# A nanobody against a gammaproteobacterial response regulator

The site on this two-component response regulator from Gammaproteobacteria poses a problem of mixed chemistry. Its largely helical surface sets aliphatic and aromatic side chains right beside carboxylates, so a binder has to cover hydrophobic surface without leaving acidic groups stripped of water and unpaired. All structures and binding effects here come from computation, with nothing measured.

Target: MRSKLLIVEGNQDIAGILADYFEVQGAEVDFATNGELGFKLALESNFDAIILDLMLPKMDGLSVAKELRKQGCTTPILMLTALDDKQDLLNGFESGADDYLAKPFDLDVLNARISALIKRQQGRRSLRHIKIRQPRVKHG

Starting nanobody: QVQLQESGGGLVQAGGSLRLSCVASGRSISDYTMVWFRQAPGKERKFVAAIRRSITQYAESVKGRFTISRDNAKNTVHLQMNSLKPEDTAVYYCHSGDGSKKTHYWGKGTQVTVSS

Numbering is sequential along each chain and follows no antibody scheme. At the start, the nanobody's CDR2 lies over target D13 and I17, CDR1 and CDR3 meet target D20, and framework aromatics cover target Y21, V24 and L107.

Round 1. The R52L variant, changed in CDR2, is predicted to bind far more weakly than the starting design. R52 lies against target D13 and I17 and forms a salt bridge with D13. Leucine offers hydrocarbon but no charge, which may be the trouble, although the variant has no reliable pose to inspect.

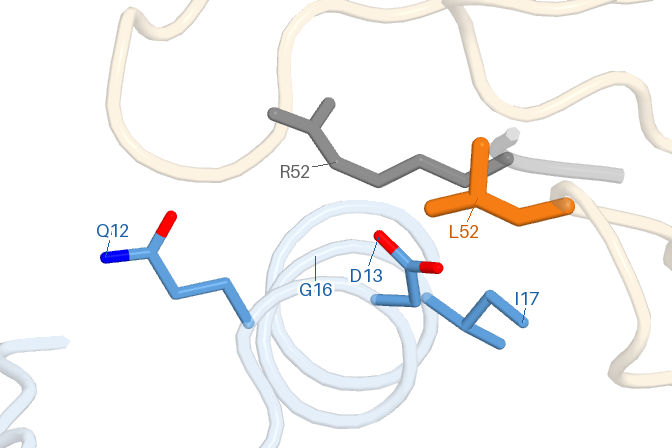
R52L beside target Q12, D13, G16 and I17, with the old side chain gray, the new one orange and the target's residues blue. Throughout, dashed lines are the polar contacts of just the one model drawn; the text goes by what most predictions agree on, which may be fewer bonds.

Round 2. R52F/D98Y/G99S on the target: probable severe impairment. The bridge to target D13 is again removed, while the CDR3 substitutions alter D98, which grazes target D20, and G99, whose backbone hydrogen-bonds to it. No convincing complex emerges, and the blame cannot be divided.

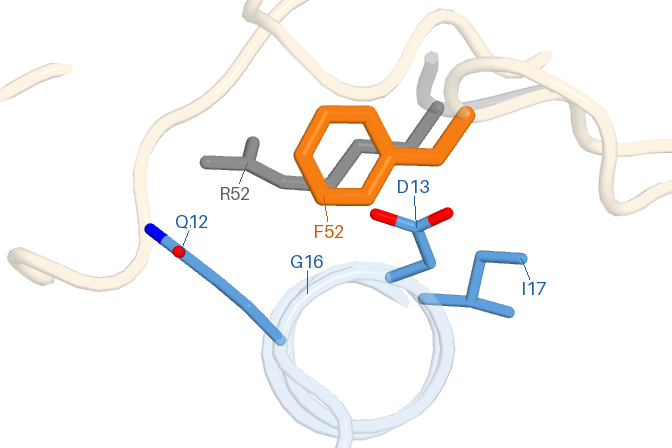
R52F with target Q12, D13, G16 and I17.

Round 3. Benchmarked against the starting design, the I55E variant ranks higher for predicted binding. This CDR2 glutamate keeps the isoleucine's contacts with target D13 and I17 and adds I14, while CDR3 loses G99's hydrogen bond to target D20 and S100's contact with target F31. The extra reach may help, but the contacts do not readily explain a gain from placing an acid beside D13. I55E is carried forward.

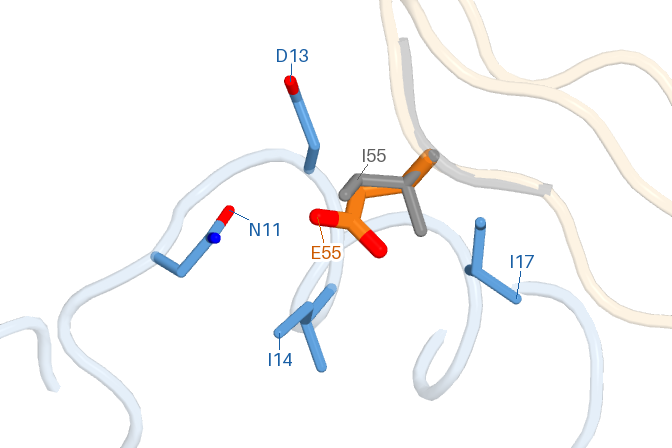
I55E near target N11, D13, I14 and I17, with the old binder laid onto the new pose.

Round 4. Engineered into the best design so far, R52H/R53S/E55W is predicted to loosen binding drastically. Both CDR2 arginines form salt bridges with target D13, and R52 also hydrogen-bonds to the backbone of target Q12. Removing them while adding a bulky indole at 55 plausibly asks too much of the loop, and no dependable pose remains.

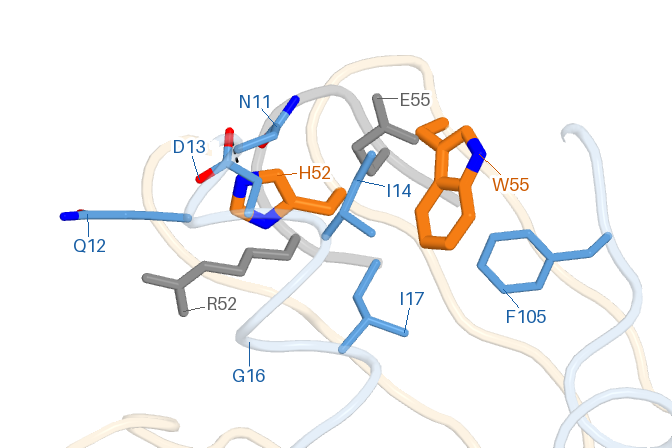
R52H and E55W among target N11, D13, I14, I17 and F105.

Round 5. The H95Y/G97E/H104Y variant is expected to bind much more weakly than the best design so far. In CDR3, H95 rests on target D20 and V24, H104 on target E23, and G97 just brushes D20. A new carboxylate could be repelled by these acids and the tyrosines could crowd them, but without a trustworthy pose both ideas are conjecture.

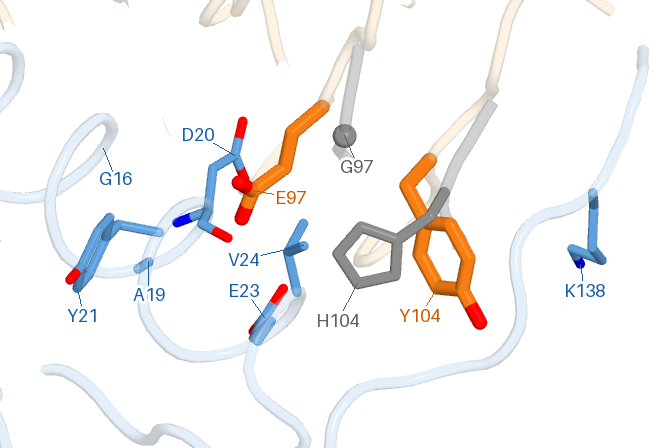
H104Y and G97E near target D20, E23 and V24, with the variant laid onto the earlier design's pose.

Round 6. T33R/A50L/I51W on the target: probable heavy loss of predicted binding. The nanobody's T33, in CDR1, hydrogen-bonds to the backbone of target G16 and sits against I17 and D20. In CDR2, A50 also meets target I17, and I51 skims it. Every replacement is larger, so crowding over the helix is a reasonable guess at why the complex cannot be placed with confidence.

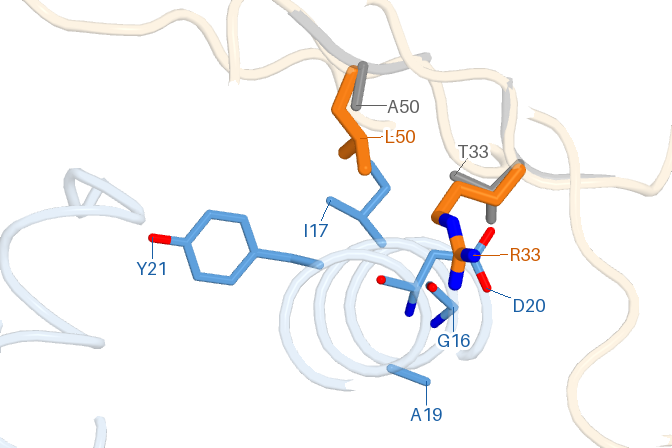
T33R and A50L near target G16, I17, D20 and Y21, with the variant laid onto the earlier design's pose.

Round 7. Set against the best design so far, Q57M/G99S/K102R ranks higher for predicted binding. Where CDR2's Q57 reached only target I17, methionine spreads across I14, I17, F105 and L107, a hydrophobic patch suited to its flexible, nonpolar side chain. In CDR3, S99 only grazes target A19 and E23. K102 paired with target E28 but sat near the like charge of R2, whereas R102 pairs with target D30 and hydrogen-bonds to the V29 backbone. The nanobody's E55 also gains a hydrogen bond to target N11. No substitution can take sole credit, and all three are kept.

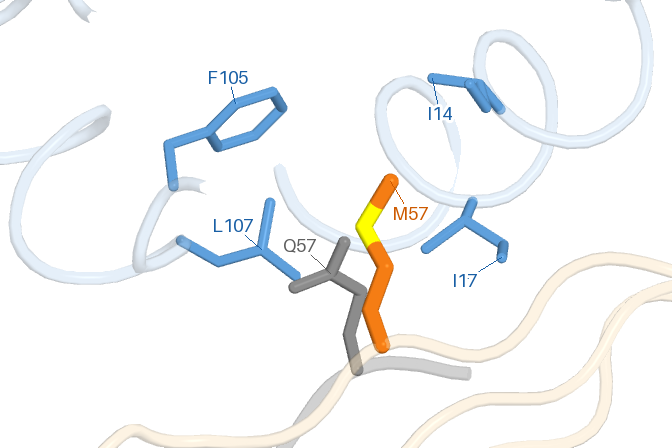
Q57M with target I14, I17, F105 and L107.

Round 8. Introduced into this updated design, R52L is expected to weaken binding sharply. This time there is a pose: leucine touches target D13 and I14, but the salt bridge and the I17 contact are gone. The nanobody's T33 also leaves target D20, and E55 loses its hold on target N11 and D13. Arginine seems to be keeping its neighbours in register here.

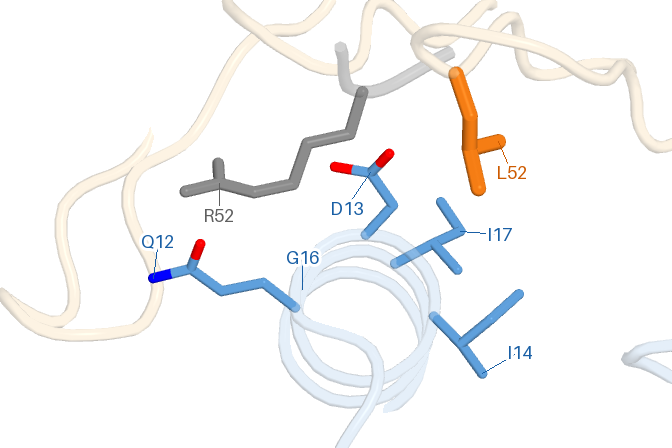
R52L with target Q12, D13, I14, G16 and I17.

Round 9. The I29F/R53G/D98N variant is predicted to bind more strongly than the best design so far. Neither position 29 in CDR1 nor 98 in CDR3 has a steady target contact before or after. R53, by now touching target D13 without a salt bridge, becomes a glycine that scarcely reaches it, and the nanobody's T33 regains its hydrogen bond to the target G16 backbone. The loops may settle better, helped by one less acid facing an acidic surface, but the contacts leave the cause open. All three are carried forward.

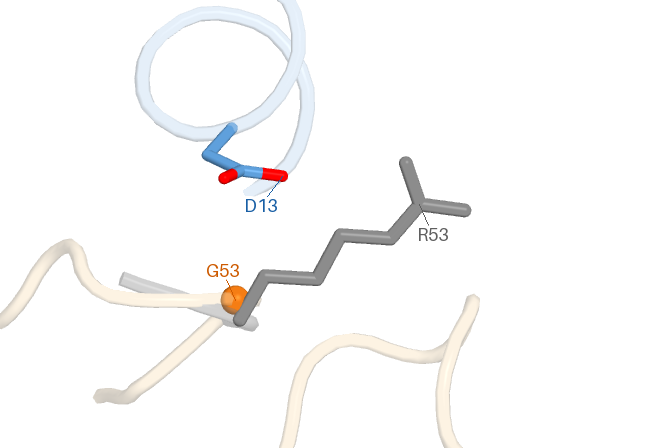
R53G beside target D13.

Round 10. S54T on the target: probably a wash. Serine and threonine at this CDR2 position both make only glancing contact with target D13, so the added methyl apparently has little to gain or disturb. S54 stays.

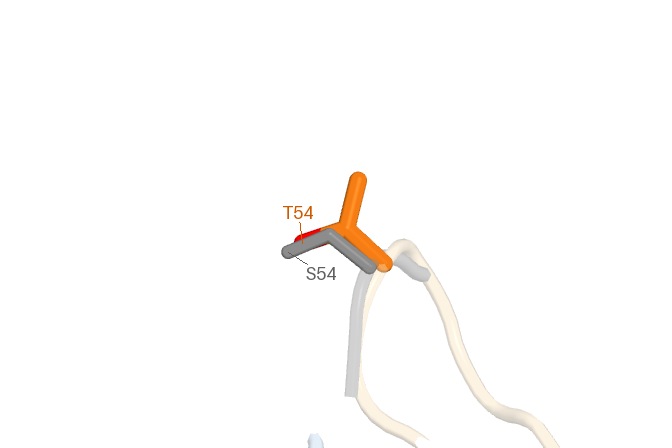
S54T, with no target residue close enough to be drawn.

Round 11. Compared with the best design so far, the R52G variant ranks lower for predicted binding. Arginine covers target D13, G16 and I17 and pairs with D13, while glycine hardly touches the helix, and the nanobody's T33 loses its bond to G16. The backbones of CDR2 residues G53, S54 and E55 now hydrogen-bond to target D13, which may partly compensate.

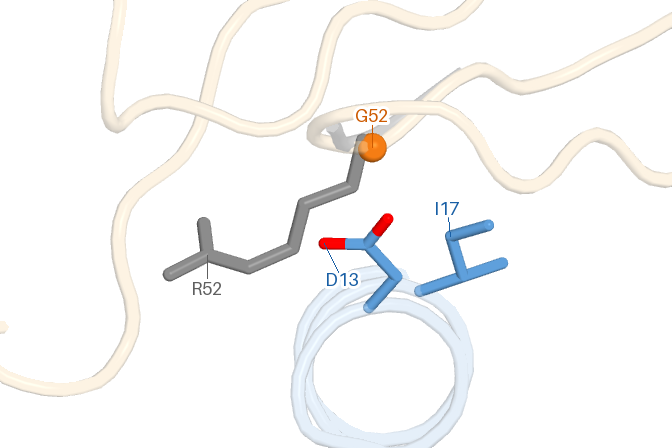
R52G near target D13 and I17, with the old binder laid onto the new pose.

Round 12. Built into the best design so far, V35R/S99P/S100F is predicted to loosen binding severely. S99 now hydrogen-bonds to target E23, while V35 in CDR1 and S100 in CDR3 lightly touch target D20 and F31, respectively. Proline removes the hydroxyl and constrains the loop, and the other two add considerable bulk. Any of these could explain the lack of a credible pose.

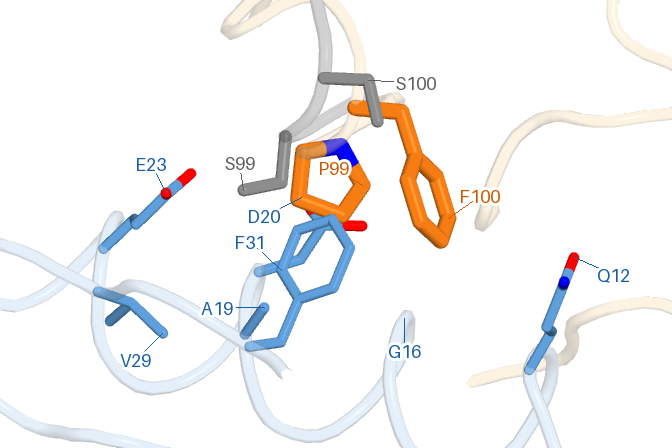
S99P and S100F near target A19, D20, E23 and F31.

Round 13. The T33Y/E55Y/S99Y variant is expected to bind far more weakly than the best design so far. The tyrosines all find target surface: Y33 on G16 and D20, Y55 on I14 and I17, and Y99 on A19 and F31. However, the hydrogen bonds their predecessors made to target G16, N11 and E23 disappear, and M57 loses target I14. New contacts, including R102 with target E23 and E60 with target D106, apparently cannot make up for the disturbed fit.

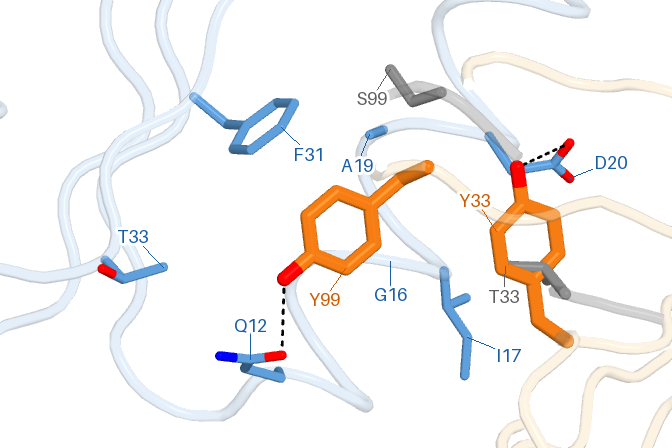
S99Y and T33Y with target G16, I17, A19, D20 and F31.

Round 14. A50K/R52A/S99M on the target: probable major impairment. Lysine brings a long, charged side chain to where alanine meets target I17, A52 cannot pair with target D13, and M99 lacks serine's hydroxyl for target E23. With no reliable pose, these remain suspects that cannot be separated.

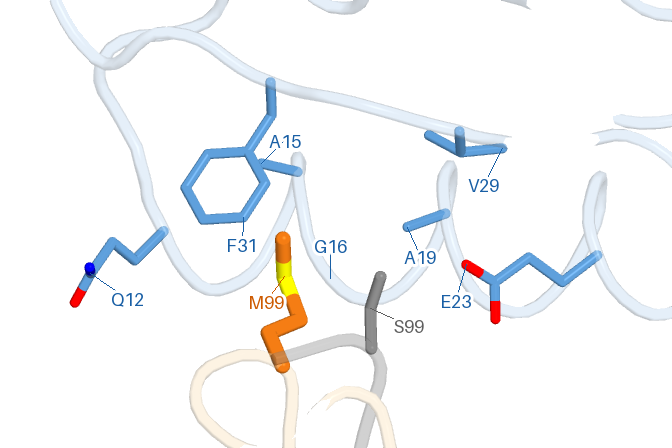
S99M near target G16, A19, E23 and F31.

Round 15. Benchmarked against the best design so far, the R52L variant ranks about equally for predicted binding. Leucine now keeps arginine's contacts with target D13, G16 and I17, although the salt bridge and the nanobody's T33 bond to G16 are lost. Only I29F/R53G/D98N distinguishes this background from that of round 8, so those substitutions together seem to let packing suffice at 52. R52 is retained.

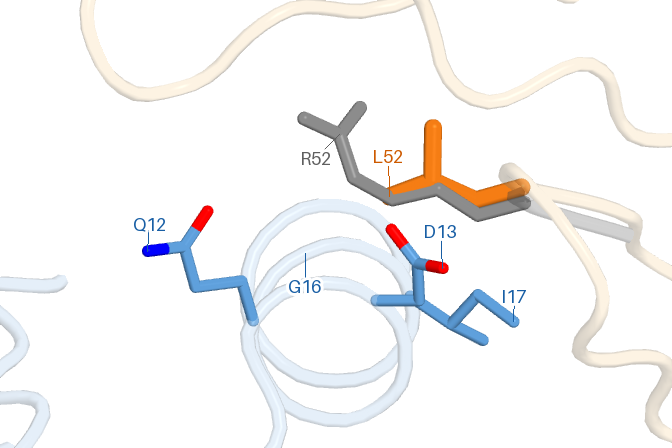
R52L against target Q12, D13, G16 and I17.

Round 16. Engineered into the best design so far, R52K/H95Y/H104N is expected to leave binding about unchanged. Lysine reproduces arginine's packing and its bridge to target D13. Y95 keeps the hydrogen bond to target D20 and the contact with V24, and also rests against D20. N104 gives up the histidine's bonds to target D20 and E23, while the nanobody's T33 gains one to D20, so gains and losses may cancel. None of the three is adopted.

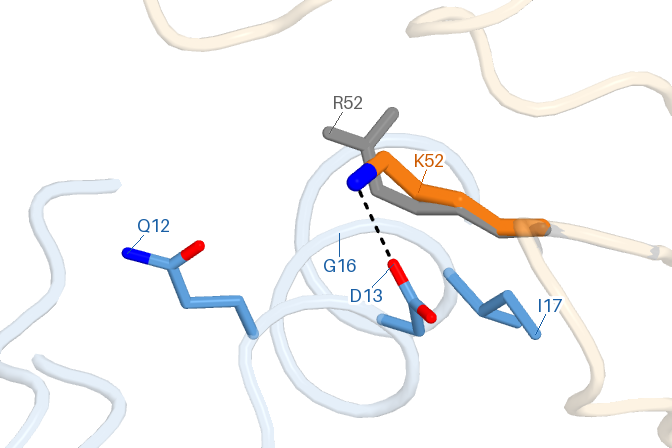
R52K with target Q12, D13, G16 and I17.

Round 17. The I51P variant is predicted to bind much more weakly than the best design so far. I51 only skims target I17 and proline makes no steady contact, so the damage looks indirect. The nanobody's T33 trades its hydrogen bond from target G16 to D20 and leaves I17, while R52 loses G16. Proline probably distorts the backbone leading into CDR2.

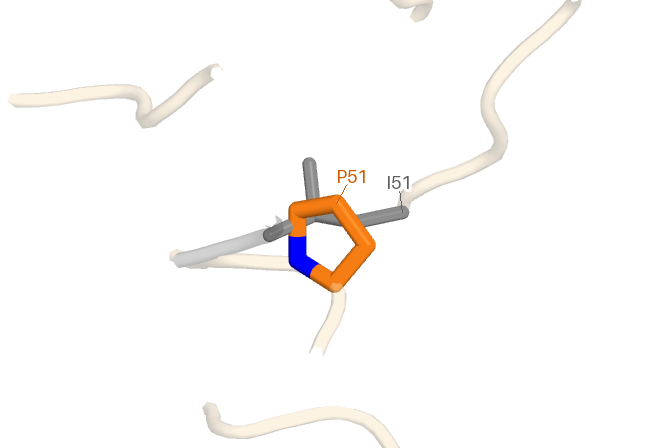
I51P, with no target residue near enough to be drawn.

The best design overall comes from round 9 and carries I29F/R53G/I55E/Q57M/D98N/G99S/K102R. It is predicted to bind far better than the starting nanobody, with a confidently modelled interface.

Final nanobody: QVQLQESGGGLVQAGGSLRLSCVASGRSFSDYTMVWFRQAPGKERKFVAAIRGSETMYAESVKGRFTISRDNAKNTVHLQMNSLKPEDTAVYYCHSGNSSKRTHYWGKGTQVTVSS

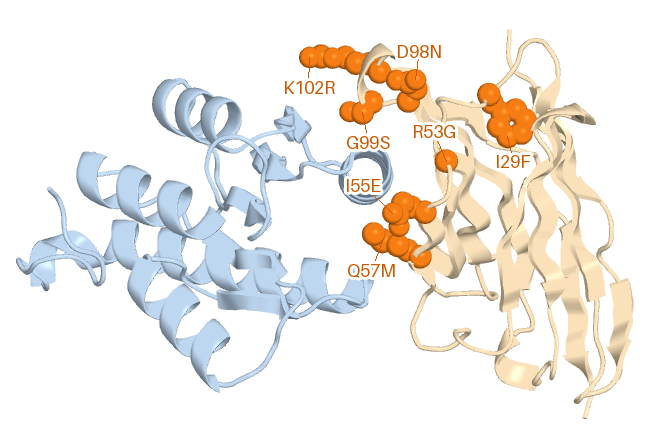
The whole final complex, with the target pale blue, the binder pale orange and the side chains that differ from the start as orange spheres.

The predictions favor a binder that covers the target's hydrophobic residues and meets the surrounding polar groups with well-placed partners. Over target I17, they favor compact side chains at 33 and 50, with methionine at 57 extending to target I14, F105 and L107. Framework F37, F47 and W106 cover target V24, Y21 and L107, though they were never varied. Position 52 is best served by a side chain that packs along target D13, G16 and I17: arginine is the safest, lysine appears acceptable, and leucine is tolerated only in the final background.

On the polar side, the favored design has glutamate at 55 for target N11, T33's hydrogen bond to the G16 backbone, and hydrogen-bonding groups at 95, 99 and 104 for target D20 and E23, although H104 appears replaceable in combination. The predictions argue against glycine at 52, proline at 51, and adding several bulky side chains at once against the helix, with the caution that most bulky substitutions were tested only in groups.